The target was cysteine methyltransferase: MDQLYFERSKRQLLRDALRPNEQRDLAFRRMILSIPSGKVSTYGAVAAAAGYPRYHRAVARLLRTDPADSLPWQRVLGAGGEIKLRGAAAKEQRARLKLEGVAFISGRVDMNQFEHILAPWQVYRTE

The starting antibody Fv, numbered sequentially along each chain, was: VH: EVKLEESGGGLVQPGRSMKLSCVASGFNINDNIGNWVRQSPEKGLEWIAQIDNFDLDTETYYSDSVKGRFTISRDDSKSSVYLQMKNLRSEDMGIYYCTWDNGNLLNWGQGTSVTVSS VL: DVVMTQTPLSLPVSLGDQASISCRSSQSLRANEYMNMLHWYLQKPGQSPKLLIHRASNLASGVPDRFSGSGSGTDFTLKISRVEAEDLGVYFCSQDYKSPLTFGGGTKLELK

Predicted starting complex, target first:
């Protein structure tokens, strides 16, 4: 109880110290990290669950600019399960997803089977 | 403090061109979505154009009422966004606001007035 | 496009009255269990719109607690518990859940 309250209060203080873009990007990272192996999500769904539904392109930038393998970037796709990366990066994404057991139909991930429904992010949640 | 300052409005004849400017301070425009929104008595608040520069690509979007006539652009070194308006019509009259999302809030400039009259 | 419908168009009040303004959207604005992408602005004469409430119920910085917002999905309400002179002007709702941004037609809060 007391330790959980302390950790929640600490998280709140860190969030309040961040600039709005940094708070946004923290929310994106938390959403992406929550996607289990063998499941996927979309840039749009990550953005919406984080509370920034128009910022799907900022999710894409975050995944490109964050350090290699700091996030499970392979689990984030375009709408309808489309791989949006090009060239070698697209091949790597496909290969990683196949190793996780993700299936493709006509070059797209089968979202009916593999889409993970993200839990909502809440910066100022009170309970 | 976020500040947005529009300029470049005024009187213009139908069929002519005008360029609006917006200078932003207090945030990094590279990290946010920029918009132009106009206000008229007939249509109220109306979104016109959007620009972002995420993922090294600049993306632009336009309302159908201005597509092909207006061009939104940005100059990051000047912390500025622009609206080039060509072939102006009477229905383009109004107050034009520069707006920017600052993470989670839409911020507005004070607006610049565009009057289309012969 | 998401159509935003505000009622009433005009709301005459006396100072100290309660005021209530409705906004209805043609599509759900619910981004998740806790977030509705509906915002309220006040525009005073000769000024640009100023944010009052974001995400349906969260007061913007510096906004007095006599303002409140509620609602979810397609139906939203802004309330003022005791109207003061500085509250007069035109109130707009807006949504940024779906592109493009769309706005309500406005509600003019004015003295009787």
């Amino acid at each position: 109880m007391d330790q959980l309250y302390f950790e929640r209060s600490k998280r709140q203080l860190l969030r309040d110290a961040l600039r709005p873009n940094e708070q946004r990007d923290l929310a994106f990272r938390r959403m992406i990290l929550s996607i289990p192996s063998g499941k996927v999500s979309t840039y749009g769904a990550v953005a919406a669950a984080a509370g920034y539904p128009r910022y799907h392109r900022a999710v894409a930038r975050l995944l490109r600019t964050d350090p290699a393998d700091s996030l499970p970037w392979q689990r984030v796709l375009g709408a309808g399960g489309e791989i949006k990366l090009r060239g070698a990066a697209a091949k790597e994404q496909r290969a990683r997803l196949k190793l996780e057991g993700v299936a493709f139909i006509s070059g797209r991930v089968d979202m009916n089977q593999f889409e993970h429904i993200l839990a909502p992010w809440q910066v100022y949640r009170t309970e | 403090e976020v500040k947005l300052e529009e300029s470049g409005g005024g009187l213009v004849q139908p069929g002519r061109s005008m360029k609006l400017s917006c200078v932003a301070s207090g945030f990094n425009i590279n990290d946010n979505i920029g918009n132009w929104v106009r206000q008229s008595p007939e249509k109220g608040l109306e979104w016109i154009a959007q620009i972002d520069n995420f993922d090294l690509d600049t993306e632009t979007y336009y309302s159908d009422s201005v597509k092909g006539r207006f061009t939104i652009s940005r100059d990051d070194s000047k912390s500025s966004v622009y609206l080039q308006m060509k072939n102006l019509r009477s229905e383009d009259m109004g107050i034009y606001y520069c707006t920017w999302d600052n993470g989670n809030l839409l911020n507005w400039g004070q607006g610049t007035s565009v009057t289309v009259s012969s | 496009d998401v159509v935003m419908t505000q009622t009433p168009l005009s709301l005459p009040v006396s100072l100290g009255d309660q005021a209530s303004i409705s906004c209805r959207s043609s599509q759900s604005l619910r981004a998740n269990e806790y977030m509705n992408m509906l915002h309220w602005y006040l525009q005073k004469p000769g000024q640009s719109p100023k944010l009052l409430i974001h995400r349906a119920s969260n007061l913007a910085s510096g906004v007095p607690d006599r303002f409140s917002g509620s609602g979810s999905g397609t139906d939203f309400t802004l309330k003022i518990s005791r109207v003061e002179a500085e509250d007069l002007g035109v109130y707009f709702c807006s949504q940024d859940y779906k592109s493009p941004l769309t706005f309500g037609g406005g509600t003019k809060l004015e003295l009787k």

All structures and binding outcomes here were predicted by computation, and none has been measured.

## Round 1: VH 53 and 57

The first edits were VH Asn53→Tyr and VH Asp57→Glu. Asn53 had grazed target Arg61, and the Asp57 backbone had hydrogen-bonded to target Arg57. Owing to this pair, the predicted complex weakened greatly. No reliable pose emerged, so neither edit could be singled out, and the starting design remained the current lead.

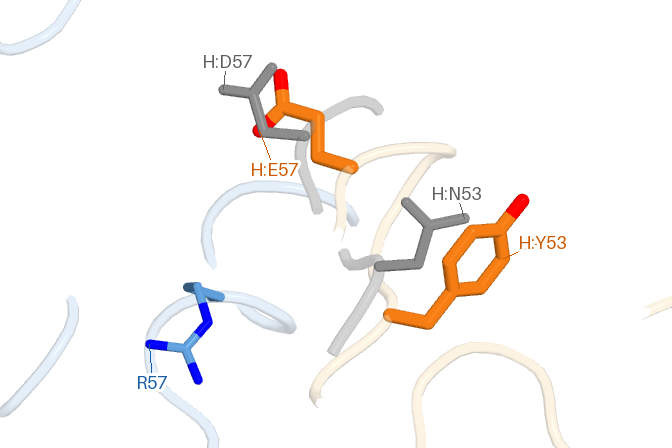
VH Asp57→Glu and Asn53→Tyr are shown with target Arg57, with old side chains gray, new ones orange and target residues blue. In every panel, a dashed line is a polar contact in that particular model; the text follows the consensus of the predictions, so the two can differ.

## Round 2: VL 33

VL Glu33→Pro replaced a residue that only brushed target Pro120. The short version: likely worse binding, and the edit was dropped. The proline packed against Pro120, but across the interface VH Asn30 and Phe54 lost contacts with target Arg61. A rigid proline may have altered the loop and, through it, the seating of the whole Fv.

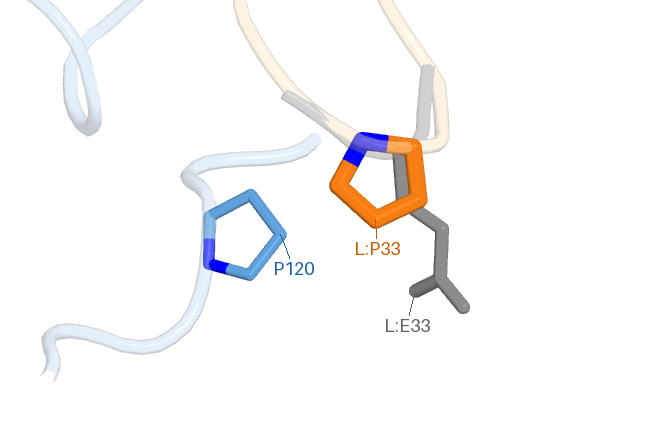
VL Glu33→Pro is shown with target Pro120.

## Round 3: VH 55

VH Asp55→Tyr changed a residue that packed against target Arg61 and formed a salt bridge with target Arg64. In silico, affinity declined steeply relative to the current lead, which was retained. The variant could not be placed with confidence. Tyrosine has no negative charge to offer these arginines, suggesting that the acid mattered.

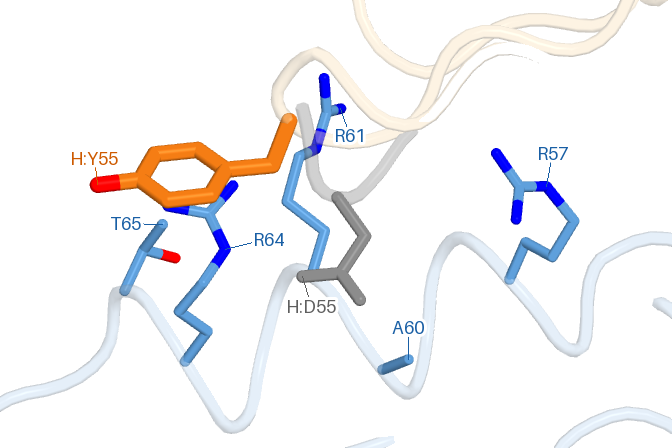
VH Asp55→Tyr is overlaid on the earlier design's pose, with target Arg57, Ala60, Arg61, Arg64 and Thr65.

## Round 4: VH 32 and 102

This round combined VH Asn32→Trp with VH Asn102→Tyr. Asn32 had made no steady target contact, while Asn102 had rested on target Pro20. Following these edits, the Fv was predicted to bind more tightly, and it became the current lead.

Trp32 packed against target Pro20, Asn21, Arg24, Tyr52 and Tyr55, and Tyr102 kept the Pro20 contact. A broad indole ring suits a patch of proline and aromatic side chains, so filling this space plausibly helped, although the two edits were not separated.

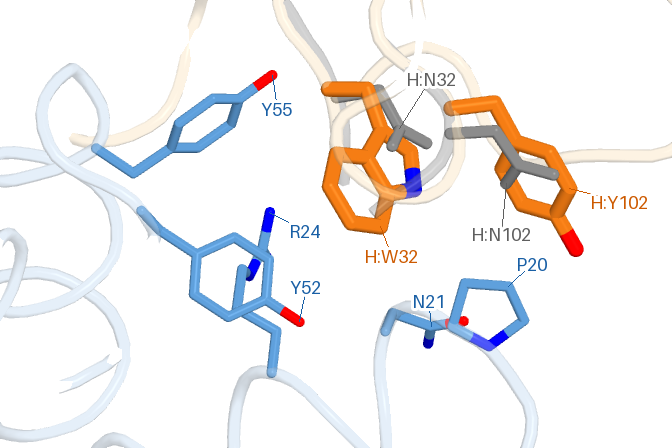
VH Asn32→Trp and Asn102→Tyr are shown with target Pro20, Asn21, Arg24, Tyr52 and Tyr55.

## Round 5: VH 102 and VL 96

VH Tyr102→Leu was paired with VL Asp96→Gln. Tyr102 had packed on target Pro20, and Asp96 had held target Arg54 through a salt bridge and a backbone hydrogen bond. Predicted binding trailed that of the current lead by a wide margin, and both edits were discarded. The pose shifted, leaving Leu102 only grazing target Tyr52 and Gln96 scarcely reaching Arg54. Losing the ring, the charge or both could have been responsible.

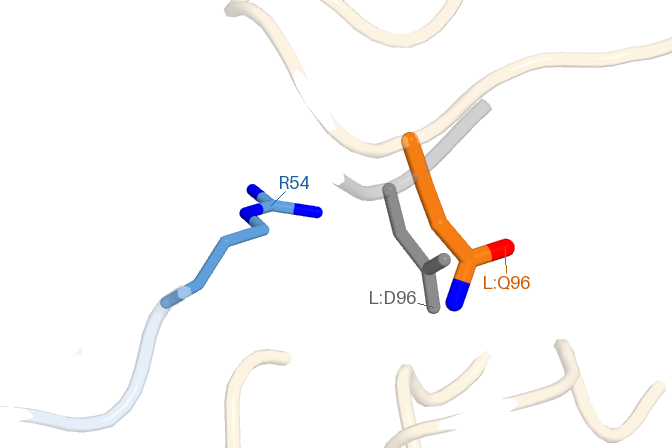
VL Asp96→Gln is shown with target Arg54.

## Round 6: VH 33 and VL 101

The edits were VH Ile33→Tyr and VL Leu101→His. Ile33 had packed against target Arg54 and Tyr55, its backbone hydrogen-bonding to the latter, while Leu101 lay at the fringe of Arg54. Modelled binding worsened sharply, and the current lead stood. Yet Tyr33 kept those contacts and added a hydrogen bond to the Arg54 backbone, and His101 remained marginal. The contacts did not explain the loss.

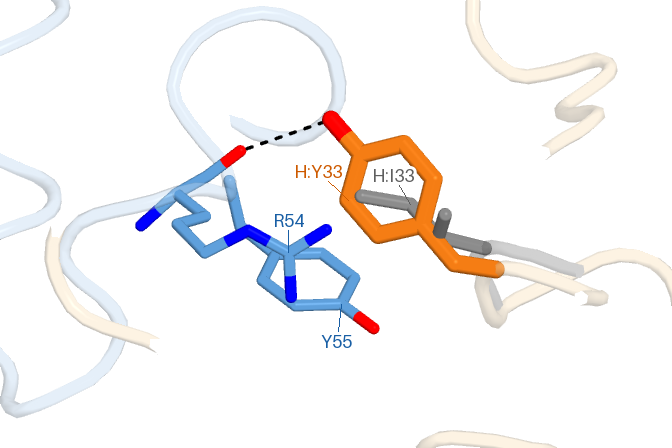
VH Ile33→Tyr is shown with target Arg54 and Tyr55.

## Round 7: VH 54 and VL 31

VH Phe54→Tyr came with VL Ala31→Pro. Phe54 had nestled among target Tyr55, Arg57, Ala58 and Arg61, and Ala31 had touched target Pro53. Owing to these edits, the modelled complex became much weaker, and neither was kept. No dependable pose was found. The added hydroxyl may have fitted poorly in a snug site, or the proline may have distorted its loop.

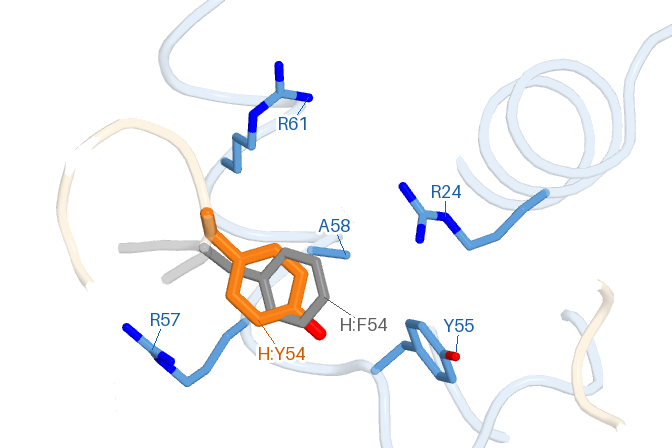
VH Phe54→Tyr is shown with target Arg24, Tyr55, Arg57, Ala58 and Arg61.

## Round 8: VH 50 and 55

VH Gln50→Trp was combined with VH Asp55→Met. Gln50 had lightly touched target Arg54, and Asp55 had formed its salt bridge with target Arg64. In short, binding was likely much worse, so the current lead was unchanged. In a shifted pose, Trp50 packed on Arg54, but Met55 hardly met Arg64 and VH Trp32 lost target Tyr52. This agreed with round 3 in suggesting a need for the acid, though the bulk of Trp50 could also have contributed.

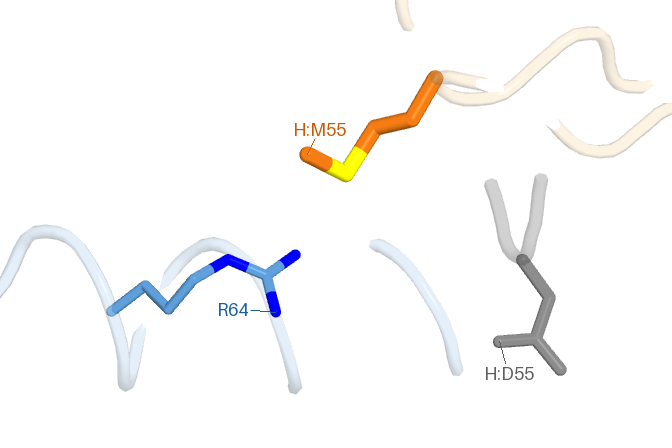
VH Asp55→Met is shown with target Arg64, the old binder overlaid on the new pose.

## Round 9: VH 52 and 101

Two acids were neutralized by VH Asp52→Asn and VH Asp101→Ser. Asp52 had paired with target Arg57, while Asp101 had paired with target Arg54 and hydrogen-bonded to target Tyr55. Computed affinity fell far below that of the current lead, and the variant was set aside. Its placement was too uncertain to interpret. Both replacements can form hydrogen bonds but not salt bridges, which probably mattered on this arginine-rich surface.

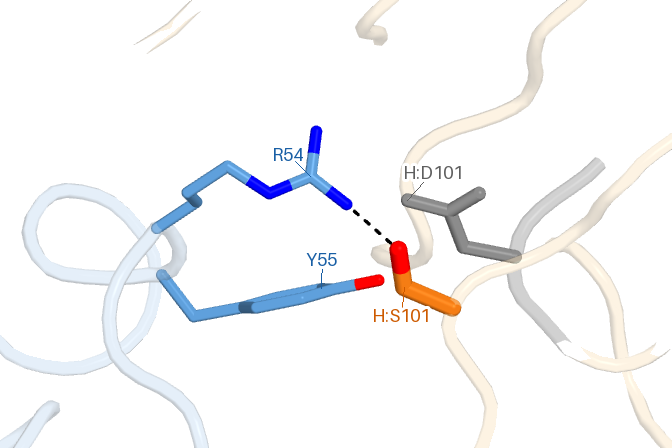
VH Asp101→Ser is shown with target Arg54 and Tyr55.

## Round 10: VL 35

VL Met35→Val shortened a side chain that had packed against target Gly51. Following this edit, the Fv was expected to bind more tightly, and it became the current lead. Val35 made no steady target contact, while VH Leu56 gained packing against target Arg64. The contacts offered little explanation, though a compact, branched residue may have steadied the loop better than flexible methionine.

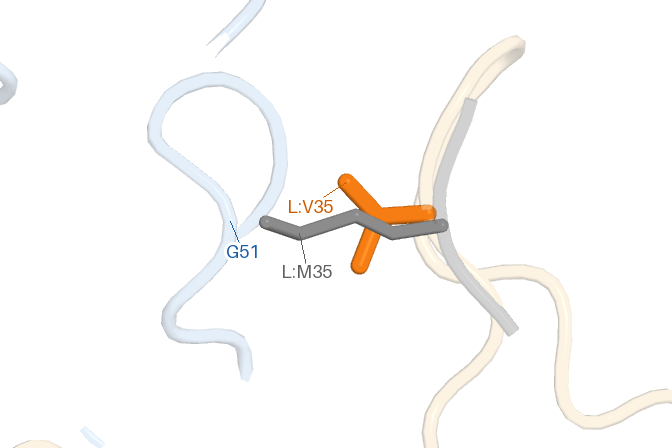
VL Met35→Val is shown with target Gly51.

## Round 11: VH 32 and VL 31

The next edits were VH Trp32→Tyr and VL Ala31→Ser. Trp32 had spanned the target patch around Pro20 and Tyr55 and hydrogen-bonded to target Asn21, while Ala31 had packed on target Pro53. Predicted binding lagged far behind the current lead, which stayed in place. Tyr32 packed only on Asn21, and Ser31 merely skimmed target Ala48 and Pro53. A single ring apparently could not cover what the indole had, although the serine may have shared the cost.

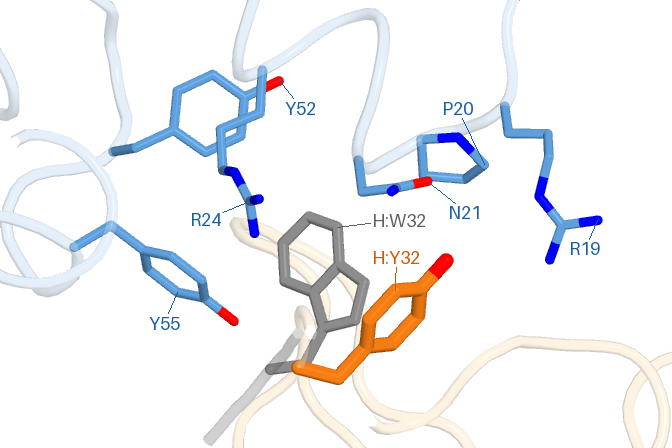
VH Trp32→Tyr is shown with target Arg19, Pro20, Asn21, Arg24, Tyr52 and Tyr55.

## Round 12: VH 30 and VL 34

VH Asn30→Ile accompanied VL Tyr34→Trp. The Asn30 backbone had hydrogen-bonded to target Arg61, and Tyr34 had packed on target Pro120, Gln122 and Arg125. Predicted binding worsened greatly, and the pair was rejected. Ile30 had no lasting contact, Trp34 missed Gln122, and VH Phe54 lost its packing on Arg61. Since isoleucine retains the backbone groups, the lost hydrogen bond suggested a small displacement, which either edit could have caused.

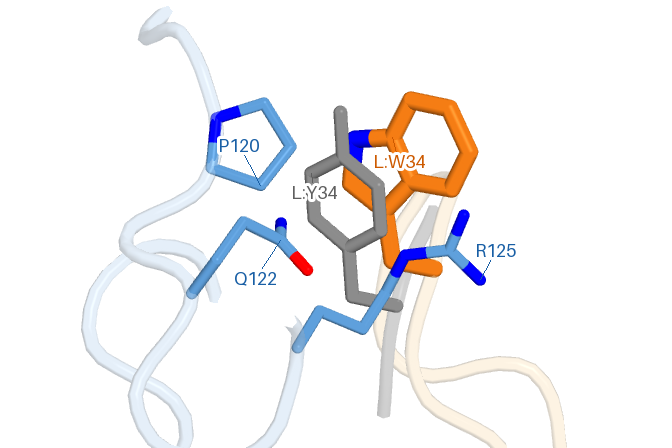
VL Tyr34→Trp is shown with target Pro120, Gln122 and Arg125.

## Round 13: VH 101 and VL 96

VH Asp101→Tyr and VL Asp96→Met replaced the two acids that formed salt bridges with target Arg54. Owing to these edits, the predicted complex weakened severely, and the current lead was kept. No credible pose was obtained. Together with rounds 5 and 9, this suggested that Arg54 needed negative partners, although neither acid was ever changed alone.

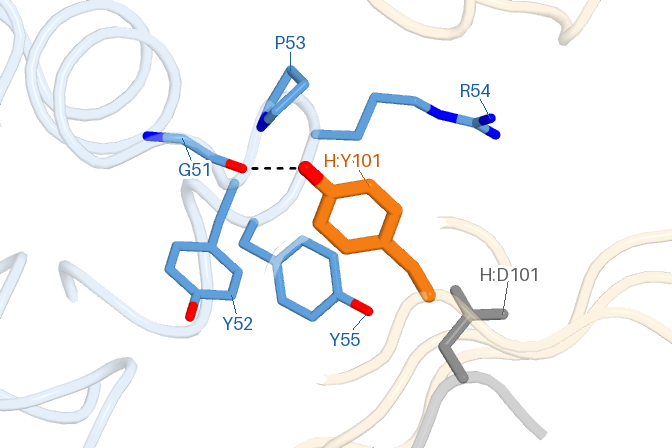
VH Asp101→Tyr is shown with target Gly51, Tyr52, Pro53, Arg54 and Tyr55.

## Round 14: VH 32 and VL 33

VH Trp32→Asn restored the starting residue, alongside VL Glu33→Pro. Trp32 had covered the patch around target Pro20, and Glu33 had brushed target Pro120. The short version: likely far worse binding, with neither edit carried forward. Asn32 only grazed target Asn21, Arg24 and Tyr55, while Pro33 again packed on Pro120. The proline alone had cost less in round 2, albeit in an earlier design, so losing the indole probably added to the penalty.

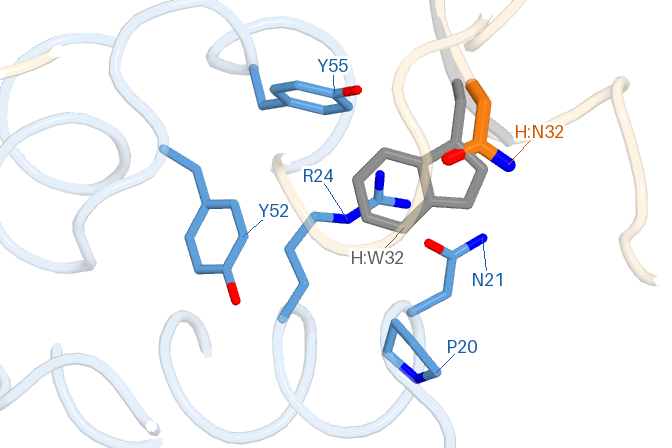
VH Trp32→Asn is shown with target Pro20, Asn21, Arg24, Tyr52 and Tyr55.

## Round 15: VH 52 and VL 32

VH Asp52→Glu was made with VL Asn32→Tyr. Asp52 had formed a salt bridge with target Arg57, while Asn32 had hydrogen-bonded to the backbone of target Ala48 and Ala49 and touched target Pro120. In silico, affinity improved over the current lead, and this variant took its place.

Glu52 preserved the salt bridge. Tyr32 traded the hydrogen bonds for packing across both alanines while keeping Pro120. A flat ring suits such a nonpolar surface, but the longer acid might also have helped.

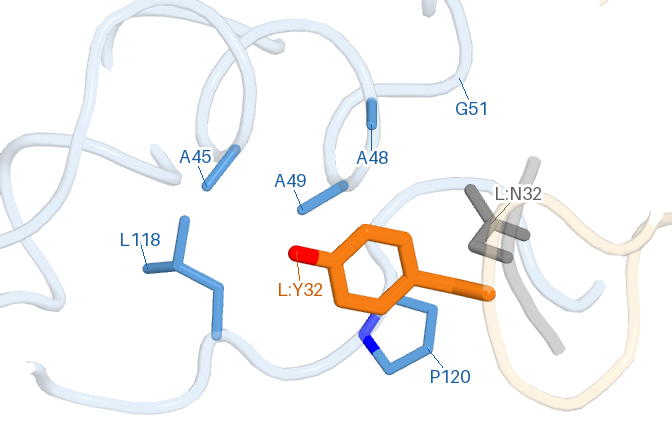
VL Asn32→Tyr is shown with target Ala45, Ala48, Ala49, Gly51, Leu118 and Pro120.

## Round 16: VL 32 and 33

The edits were VL Tyr32→Gly and VL Glu33→Thr. Tyr32 had lain across target Ala48, Ala49 and Pro120, whereas Glu33 had no steady contact. Following these edits, the Fv was predicted to bind much less tightly, and the current lead was retained. Both new residues barely reached Pro120. Glycine probably left the nonpolar patch uncovered and loosened the loop, though threonine's share was unresolved.

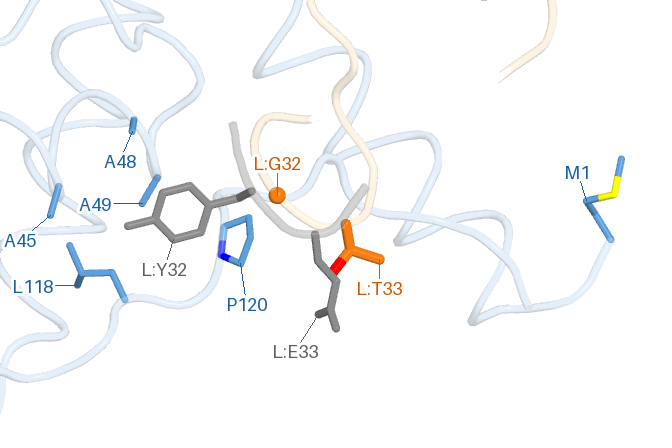
VL Tyr32→Gly and Glu33→Thr are shown with target Met1, Ala45, Ala48, Ala49, Leu118 and Pro120.

## The final design

The best design came from round 15 and carried VH Asn32→Trp, Asp52→Glu and Asn102→Tyr, with VL Asn32→Tyr and Met35→Val. Its interface was modelled confidently, and its predicted binding was far better than that of the starting Fv.

Its sequence was: VH: EVKLEESGGGLVQPGRSMKLSCVASGFNINDWIGNWVRQSPEKGLEWIAQIENFDLDTETYYSDSVKGRFTISRDDSKSSVYLQMKNLRSEDMGIYYCTWDYGNLLNWGQGTSVTVSS VL: DVVMTQTPLSLPVSLGDQASISCRSSQSLRAYEYVNMLHWYLQKPGQSPKLLIHRASNLASGVPDRFSGSGSGTDFTLKISRVEAEDLGVYFCSQDYKSPLTFGGGTKLELK

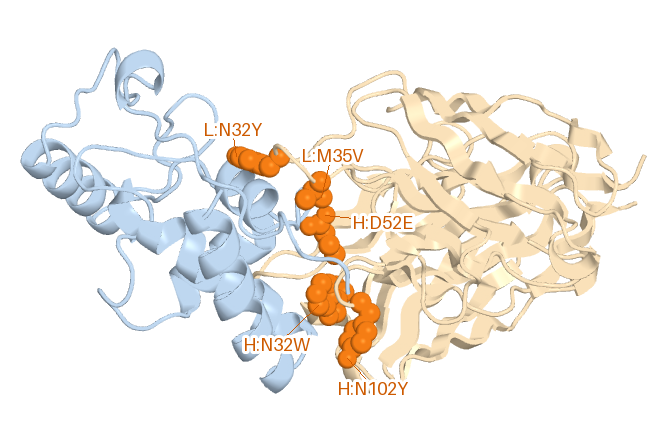
The final complex is shown with the target pale blue, the binder pale orange and side chains that differ from the start as orange spheres.

## What the predictions favored

The predictions favored acids facing the target's arginines: VH Asp101 and VL Asp96 at Arg54; VH Glu52, Asp57 and Glu59 at Arg57; VH Asp31 at Arg61; and VH Asp55 at Arg64. They also favored aromatic rings over the less polar patches, with VH Trp32 spanning target Pro20, Tyr52 and Tyr55, VH Tyr102 on target Pro20, VH Phe54 beside target Ala58, and VL Tyr32 across target Ala48, Ala49 and Pro120. VH Ile33 packed on target Arg54 and Tyr55, VL Met37 and Tyr97 on target Pro53, and valine was preferred to methionine at VL 35.

They disfavored neutralizing the acids at VH 52, 55 or 101 or VL 96, shrinking VH Trp32 or VL Tyr32, and placing proline at VL 33. Variants with larger side chains at VH 33, 50 or 54 or VL 34 also fared poorly. Most of these lessons came from paired edits, so they described the preferred chemistry more firmly than the worth of any one residue.